Improving a nanobody model against a MarR family regulator

The target is a MarR family transcriptional regulator from Flavobacteriales, possibly one domain of the full protein.

Target sequence: MLNRDVVVQVMKGGNVFAEHIGNTLHPFGLSLQQFNVLRILRGRNGVAASLESITEDMIHRVSNTSRIVDKLLEKAFVKRAVCLENRRKVNIFITQKGLRLLKKIDKIINQTEETLTASLSKKEMDQLLQLLNKLKTK

Starting nanobody: QVQLQESGGGLVQAGGSLRLSCAASGNIFSFLRMGWYRQAPGKEREFVAAISSTGKTSYADSVKGRFTISRDNAKNTVYLQMNSLKPEDTAVYYCASTLYGYWGQGTQVTVSS

In silico complex, binder last:
């Protein structure tokens, strides 16, 4: 059934990409979710992030952003500060150590992405994005 | 690479309304979580509002009930409707998608008392 085949193969393709990116990250001691948190915080360009806002920015829904952030705190890739206006709120920031790690990882992730898409022409990649955009429903 | 362009800023009296727009280039806009941030003179940039690719919204406490974020995927555009404006809302407003680190250049909003 063509409709089912499309849905299943898109899901499987996403899992394959996540697995390869995870394998690329493994020598750096990062999970895919830890990597995504660091990218979100870097993309904040110095703006503080709450745990709730980090969860909402994640590519994949995660049930325990706090545990992911704790692991990054242990590695000194992020830091936290108590909000001056509300001492029960915590602000999360990426550190210079975290930024240096991401700079190194970006180069290797780019290579992995090139490998994963190597069988597609630029035109085919554009077509795939258009088709994925059409599949997006509200 | 996505480029973001804000528009719609200006001078408005307290209690008034203003609508900001942010146009995005490229073909991945519908997949992006989009947000608005602001920076008042002498203050740090702060979160204002965000909207997911599926339309789920979130707001800073200071703007809840007064500001509404929305998106039009056919136009590659995100909007911020700002009602009941206060002088404290005076800032440069930035459109962003922070997972990828995409930021606009900002648009000035000035609310006179």
């Amino acid at each position: 059934m063509l409709n089912r085949d499309v849905v299943v193969q898109v899901m499987k393709g996403g899992n394959v990409f996540a697995e390869h990116i995870g394998n690329t990250l493994h020598p750096f001691g990062l999970s895919l979710q830890q990597f995504n948190v660091l990218r979100i915080l870097r993309g904040r360009n110095g703006v503080a992030a709450s745990l709730e806002s980090i969860t909402e920015d994640m590519i994949h829904r995660v049930s325990n952003t706090s545990r992911i952030v704790d692991k990054l705190l242990e590695k000194a890739f992020v830091k936290r500060a108590v909000c001056l206006e509300n001492r029960r709120k915590v602000n999360i920031f990426i550190t210079q150590k975290g930024l240096r790690l991401l700079k190194k990882i970006d180069k290797i992730i780019n290579q992995t992405e090139e490998t994963l898409t190597a069988s597609l022409s630029k035109k085919e990649m554009d077509q795939l994005l258009q088709l994925l955009n059409k599949l997006k429903t509200k | 690479q996505v480029q973001l362009q804000e528009s719609g800023g200006g001078l408005v009296q307290a209690g008034g309304s203003l609508r900001l727009s942010c146009a995005a280039s490229g073909n991945i806009f519908s997949f992006l979580r989009m947000g608005w941030y602001r920076q008042a003179p002498g203050k740090e940039r702060e979160f204002v509002a965000a909207i997911s690719s599926t339309g789920k919204t979130s707001y800073a406490d200071s703007v809840k009930g007064r500001f509404t974020i929305s998106r039009d995927n056919a136009k590659n555009t995100v909007y911020l409707q700002m009602n009941s404006l206060k002088p404290e809302d005076t800032a440069v407003y930035y459109c962003a998608s922070t997972l990828y680190g995409y930021w606009g250049q900002g648009t000035q909003v000035t609310v006179s008392s």

Numbering is sequential along each chain and follows no antibody scheme. Target residues are marked as such, and all others are the nanobody's. The site is mostly helical. CDR1 lies against target L129, L132, N133 and K136, while CDR3 and the framework cover a patch around target I40, G43 and R44, beside the target's acidic E56 and D57.

All structures and outcomes here are predicted, not measured. Each variant is made from the current lead, initially the starting nanobody.

1. Problem: S53 in CDR2 hydrogen-bonds through its backbone to target K136. What does S53P do? Solution: The variant scores level with the current lead and is set aside. Proline makes no stable target contact, which suggests that the bond contributes little.

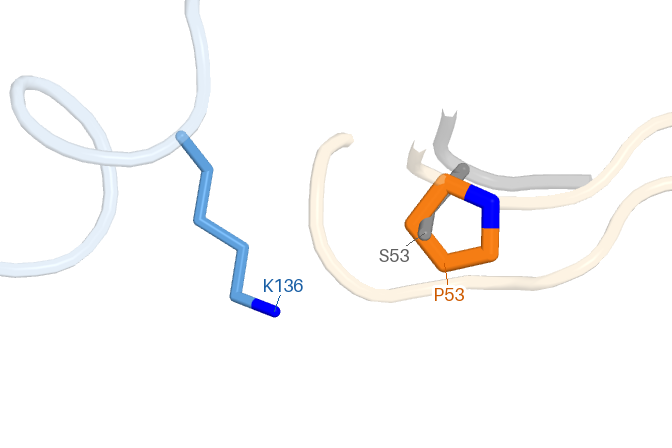
S53P beside target K136, with the old side chain gray, the new one orange and the target blue. Dashes in these pictures mark polar contacts in a single prediction; the text follows the consensus of the predictions, so the two can differ.

2. Problem: In CDR1, I28 rests on target L129, and R33 forms salt bridges with target E56 and D57, though it lies near the like charge of target R44. S53 bonds to target K136. How does I28L/R33H/S53T fare? Solution: It brings a predicted loss. L28 keeps its contact, T53 only grazes target K136, and K56 now meets target E56. H33 touches target D57 and bonds to the backbone of target E56 and M58. Losing the salt bridges is a plausible cause, though R33H is not tested alone.

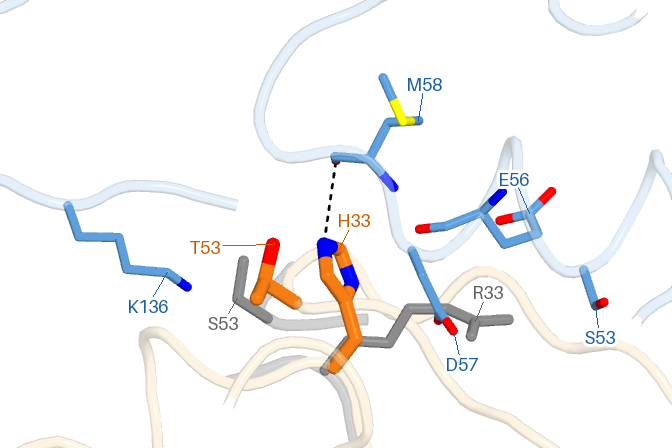
R33H/S53T with target E56, D57, M58 and K136.

3. Problem: What if S53, with its bond to target K136, takes the longer polar replacement S53Q? Solution: The prediction hardly moves, and the current lead stays. Glutamine finds no lasting partner, again suggesting a tolerant position.

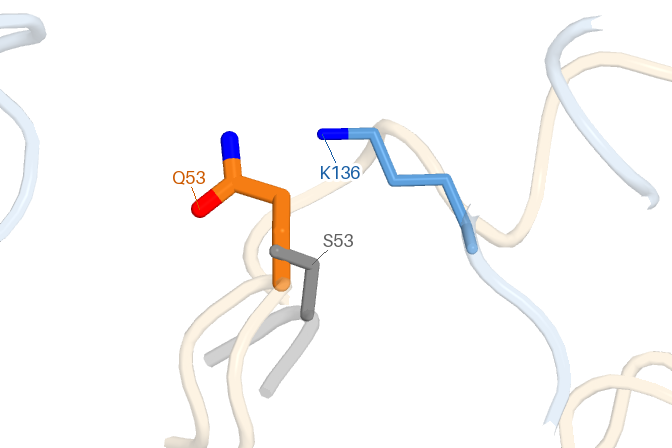
S53Q near target K136.

4. Problem: L99 in CDR3 sits against target I40 and I59. What follows from L99Y? Solution: A predicted gain makes this the current lead. Tyrosine keeps both contacts, reaches target N36 and R39, and hydrogen-bonds to that asparagine. Its ring probably preserves the nonpolar packing while its hydroxyl adds a polar link.

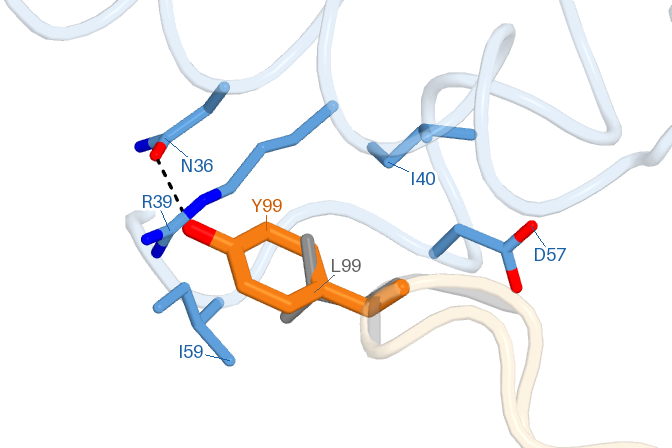
L99Y among target N36, R39, I40 and I59.

5. Problem: S58 in CDR2 brushes target E56, Y99 contacts target N36, R39, I40 and I59, and G101 in CDR3 skims target G43. How does S58M/Y99Q/G101V compare? Solution: It scores far below the current lead. M58 meets target E52 and S53, V101 lies on target G43, and K56 picks up target E56. Q99 trades the tyrosine's partners for target D57. Lost packing at 99 or nonpolar bulk at 101 could be responsible.

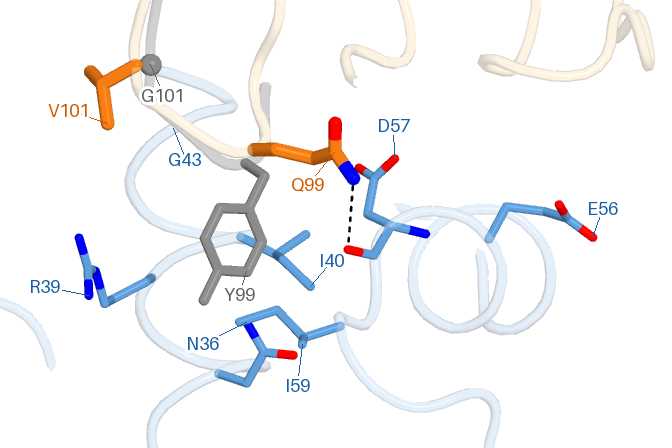
Y99Q/G101V with target N36, I40, G43, D57 and I59.

6. Problem: S58 makes only light contact with target E56. What does S58N change? Solution: There is no clear gain or loss, so serine stays. Asparagine grazes target E52 and E56, and K56 settles against the latter. Position 58 seems peripheral, at least for small polar residues.

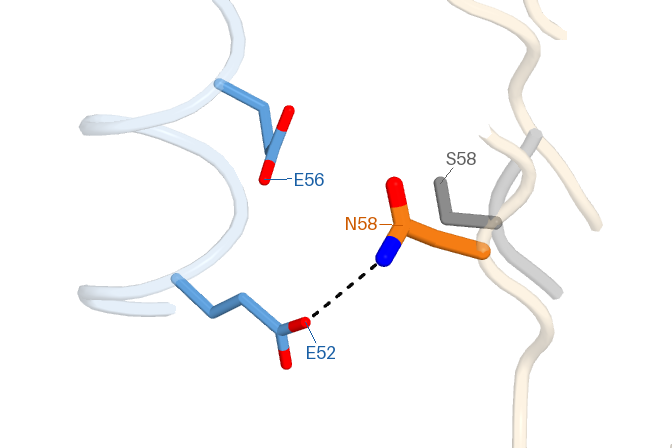
S58N beside target E52 and E56.

7. Problem: I28 touches target L129, S30 hydrogen-bonds to target N133, and F31 lies across target L132, N133 and K136. What comes of I28L/S30E/F31Y in CDR1? Solution: The predicted loss is large. L28 and E30 scarcely reach their partners. Y31 shifts onto target L129 and Q130, bonding to their backbone, and keeps target N133. S53 loses its bond, while T54 meets target T137. The loop's fit appears disturbed, but no single replacement can be blamed.

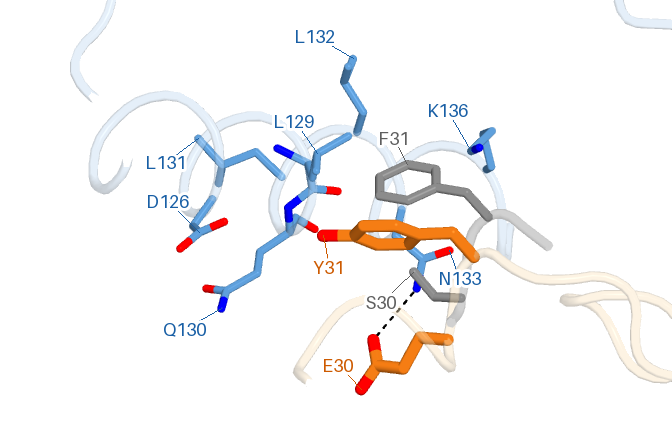
S30E/F31Y with target L129, Q130, L132, N133 and K136.

8. Problem: N27 in CDR1 hydrogen-bonds to target D126, S53 to target K136, and the well-packed Y99 to target N36. Where does N27H/S53G/Y99P land? Solution: It roughly ties with the current lead and is not kept. H27 brushes target L129 and N133, G53 has no stable partner, and P99 touches only target D57, to which T98 no longer bonds. The contacts do not explain why so much is lost at so little cost.

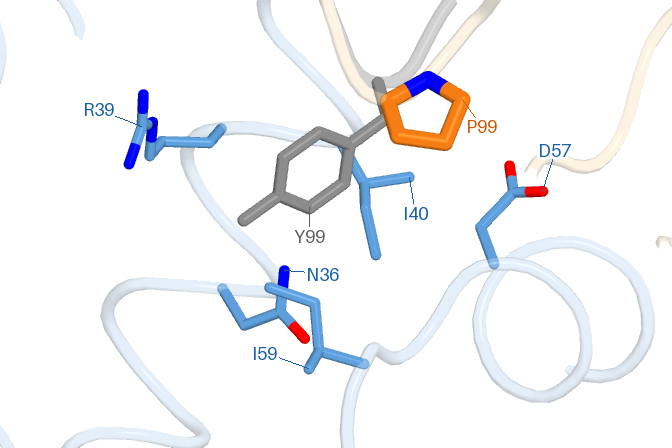
Y99P with target N36, R39, I40, D57 and I59.

9. Problem: T98 in CDR3 lies against target G43 and R44 and hydrogen-bonds to target D57. What is the effect of T98S? Solution: The variant scores above the current lead and takes its place. Serine keeps the same contacts, and framework Y37 gains a hydrogen bond to target R44. Removing a methyl group may let neighbouring side chains settle better.

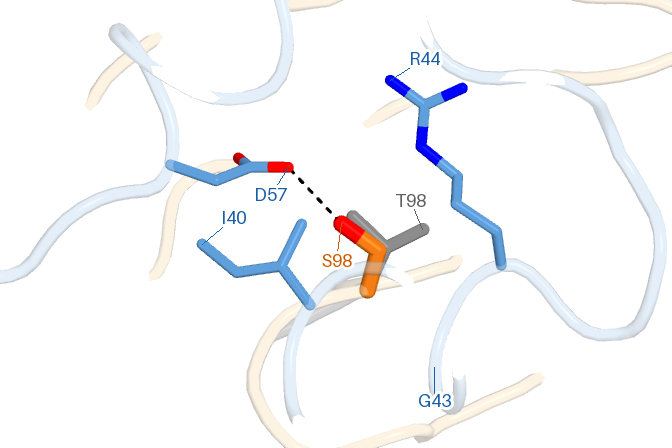
T98S among target I40, G43, R44 and D57.

10. Problem: F31 covers target L132, N133 and K136. How does F31L perform? Solution: The result is a predicted loss. Leucine retains only target K136, so the broad aromatic ring is probably needed to span this surface.

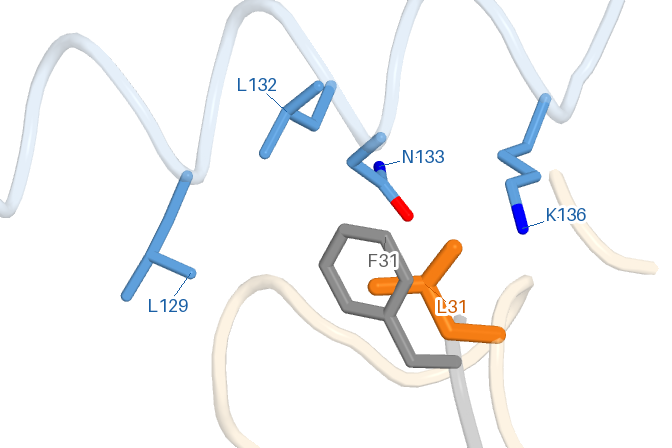
F31L with target L129, L132, N133 and K136.

11. Problem: N27 bonds to target D126, F31 covers target L132, N133 and K136, and S98 contacts target G43, R44 and D57. What about N27A/F31I/S98I? Solution: This variant scores below the current lead. A27 loses contact and I31 misses target L132. I98 reaches target I40 but has no hydroxyl to bond with target D57. R33 exchanges packing on target D57 for a salt bridge to target E56, and Y37 loses its bond. The missing ring and hydrogen bonds may all contribute.

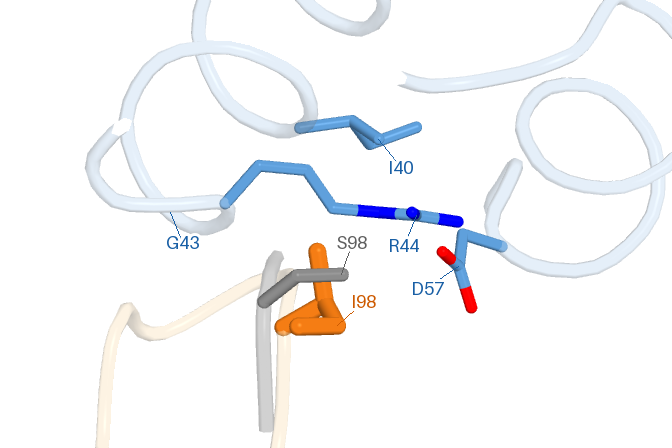
S98I among target I40, G43, R44 and D57.

12. Problem: G101 only skims target G43. What happens with G101L? Solution: A large predicted loss follows. Leucine presses on target R42 and G43, and S98 takes over from Y37 in bonding to target R44. A nonpolar side chain likely suits this charged neighbourhood poorly, which also fits the variant containing G101V.

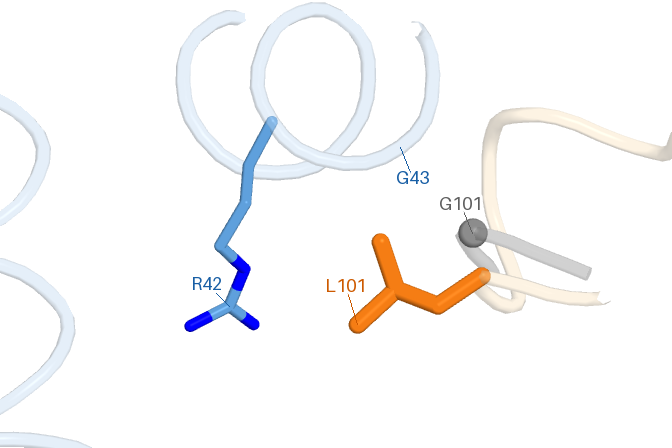
G101L beside target R42 and G43.

13. Problem: K56 in CDR2 forms a salt bridge with target E56, close to the positive target R61. Does K56R matter? Solution: The two score about equally, and lysine stays. Arginine keeps the same attraction and repulsion, which probably explains the tie.

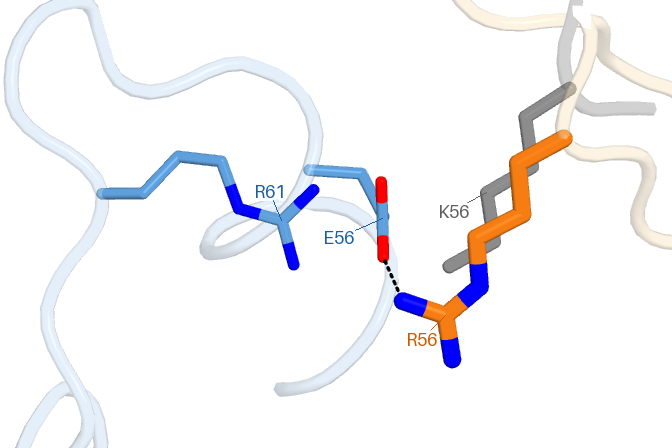
K56R with target E56 and R61.

14. Problem: S30 hydrogen-bonds to target N133. What does S30N bring? Solution: It yields a predicted gain and is carried forward. N30 lies against target N133 and K136 and bonds to the backbone of both, while its own backbone also bonds to target N133. N27 gains contact with target Q130, though R33 loses packing on target D57. The longer amide seems better able than a hydroxyl to reach backbone groups at this helix end.

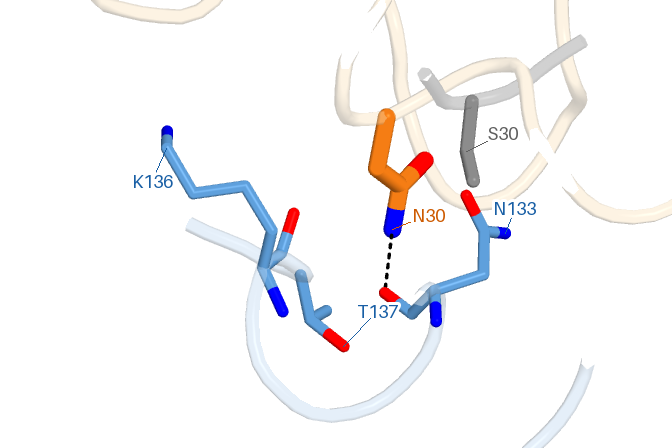
S30N with target N133, K136 and T137.

15. Problem: S52 in CDR2 grazes target E56, Y99 contacts target N36, R39, I40 and I59, and G101 skims target G43. How does S52T/Y99L/G101E fare? Solution: Scoring above the current lead, it replaces it. T52 rests on target E56, and L99 keeps only target I40 and I59. E101 lies against target R39, R42 and G43, with a salt bridge to target R42. R33 regains contacts with target E56 and D57 and S98 reaches target I40, while Y37 and S53 lose hydrogen bonds and K56 loses packing. Given the loss with G101L, charge pairing at 101 is an attractive explanation, but no variant isolates it.

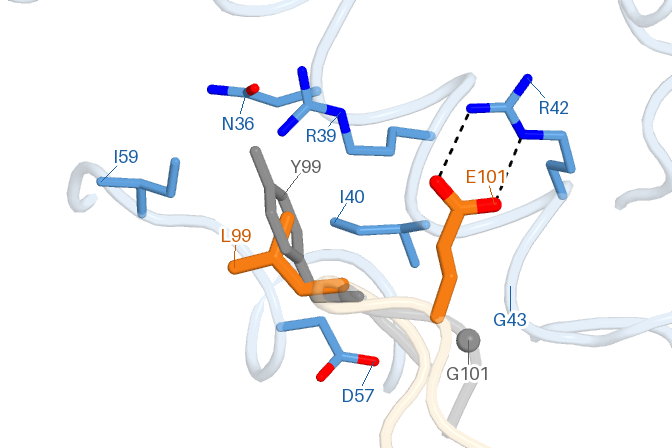
Y99L/G101E with target R39, I40, R42, G43 and I59.

The best design overall is S30N/S52T/T98S/G101E, with position 99 back at leucine. It scores far above the starting nanobody, and its interface is predicted with confidence.

Final sequence: QVQLQESGGGLVQAGGSLRLSCAASGNIFNFLRMGWYRQAPGKEREFVAAITSTGKTSYADSVKGRFTISRDNAKNTVYLQMNSLKPEDTAVYYCASSLYEYWGQGTQVTVSS

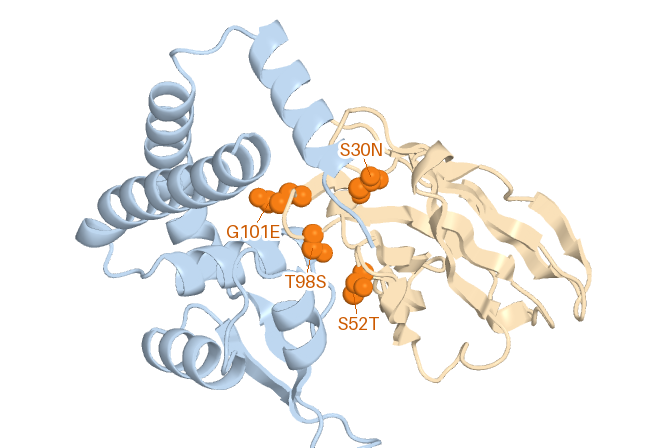
The final complex, with the target pale blue, the nanobody pale orange and side chains that differ from the start as orange spheres.

Along the target stretch from L129 to K136, the predictions favor phenylalanine at 31 for broad packing and asparagine at 30 for bonds to the target backbone. Facing the target's acidic E52, E56 and D57, the favored design keeps positive charge, with arginine at 33 and lysine at 56, where arginine does equally well. Framework Y37, R45 and W103 cover target residues from G43 to V47, but were never varied.

In CDR3, the predictions favor a small hydroxyl side chain at 98. Leucine or tyrosine at 99 covers target I40 and I59, with tyrosine ahead in the direct comparison, although one variant tolerates proline. Glutamate at 101 appears to suit target R42, on the evidence of a combined replacement, and position 53 seems largely free to vary. The predictions argue against nonpolar bulk at 101 and aliphatic replacements for F31 and, less directly, against removing the charge of R33 or changing CDR1 positions 28, 30 and 31 together to leucine, glutamate and tyrosine.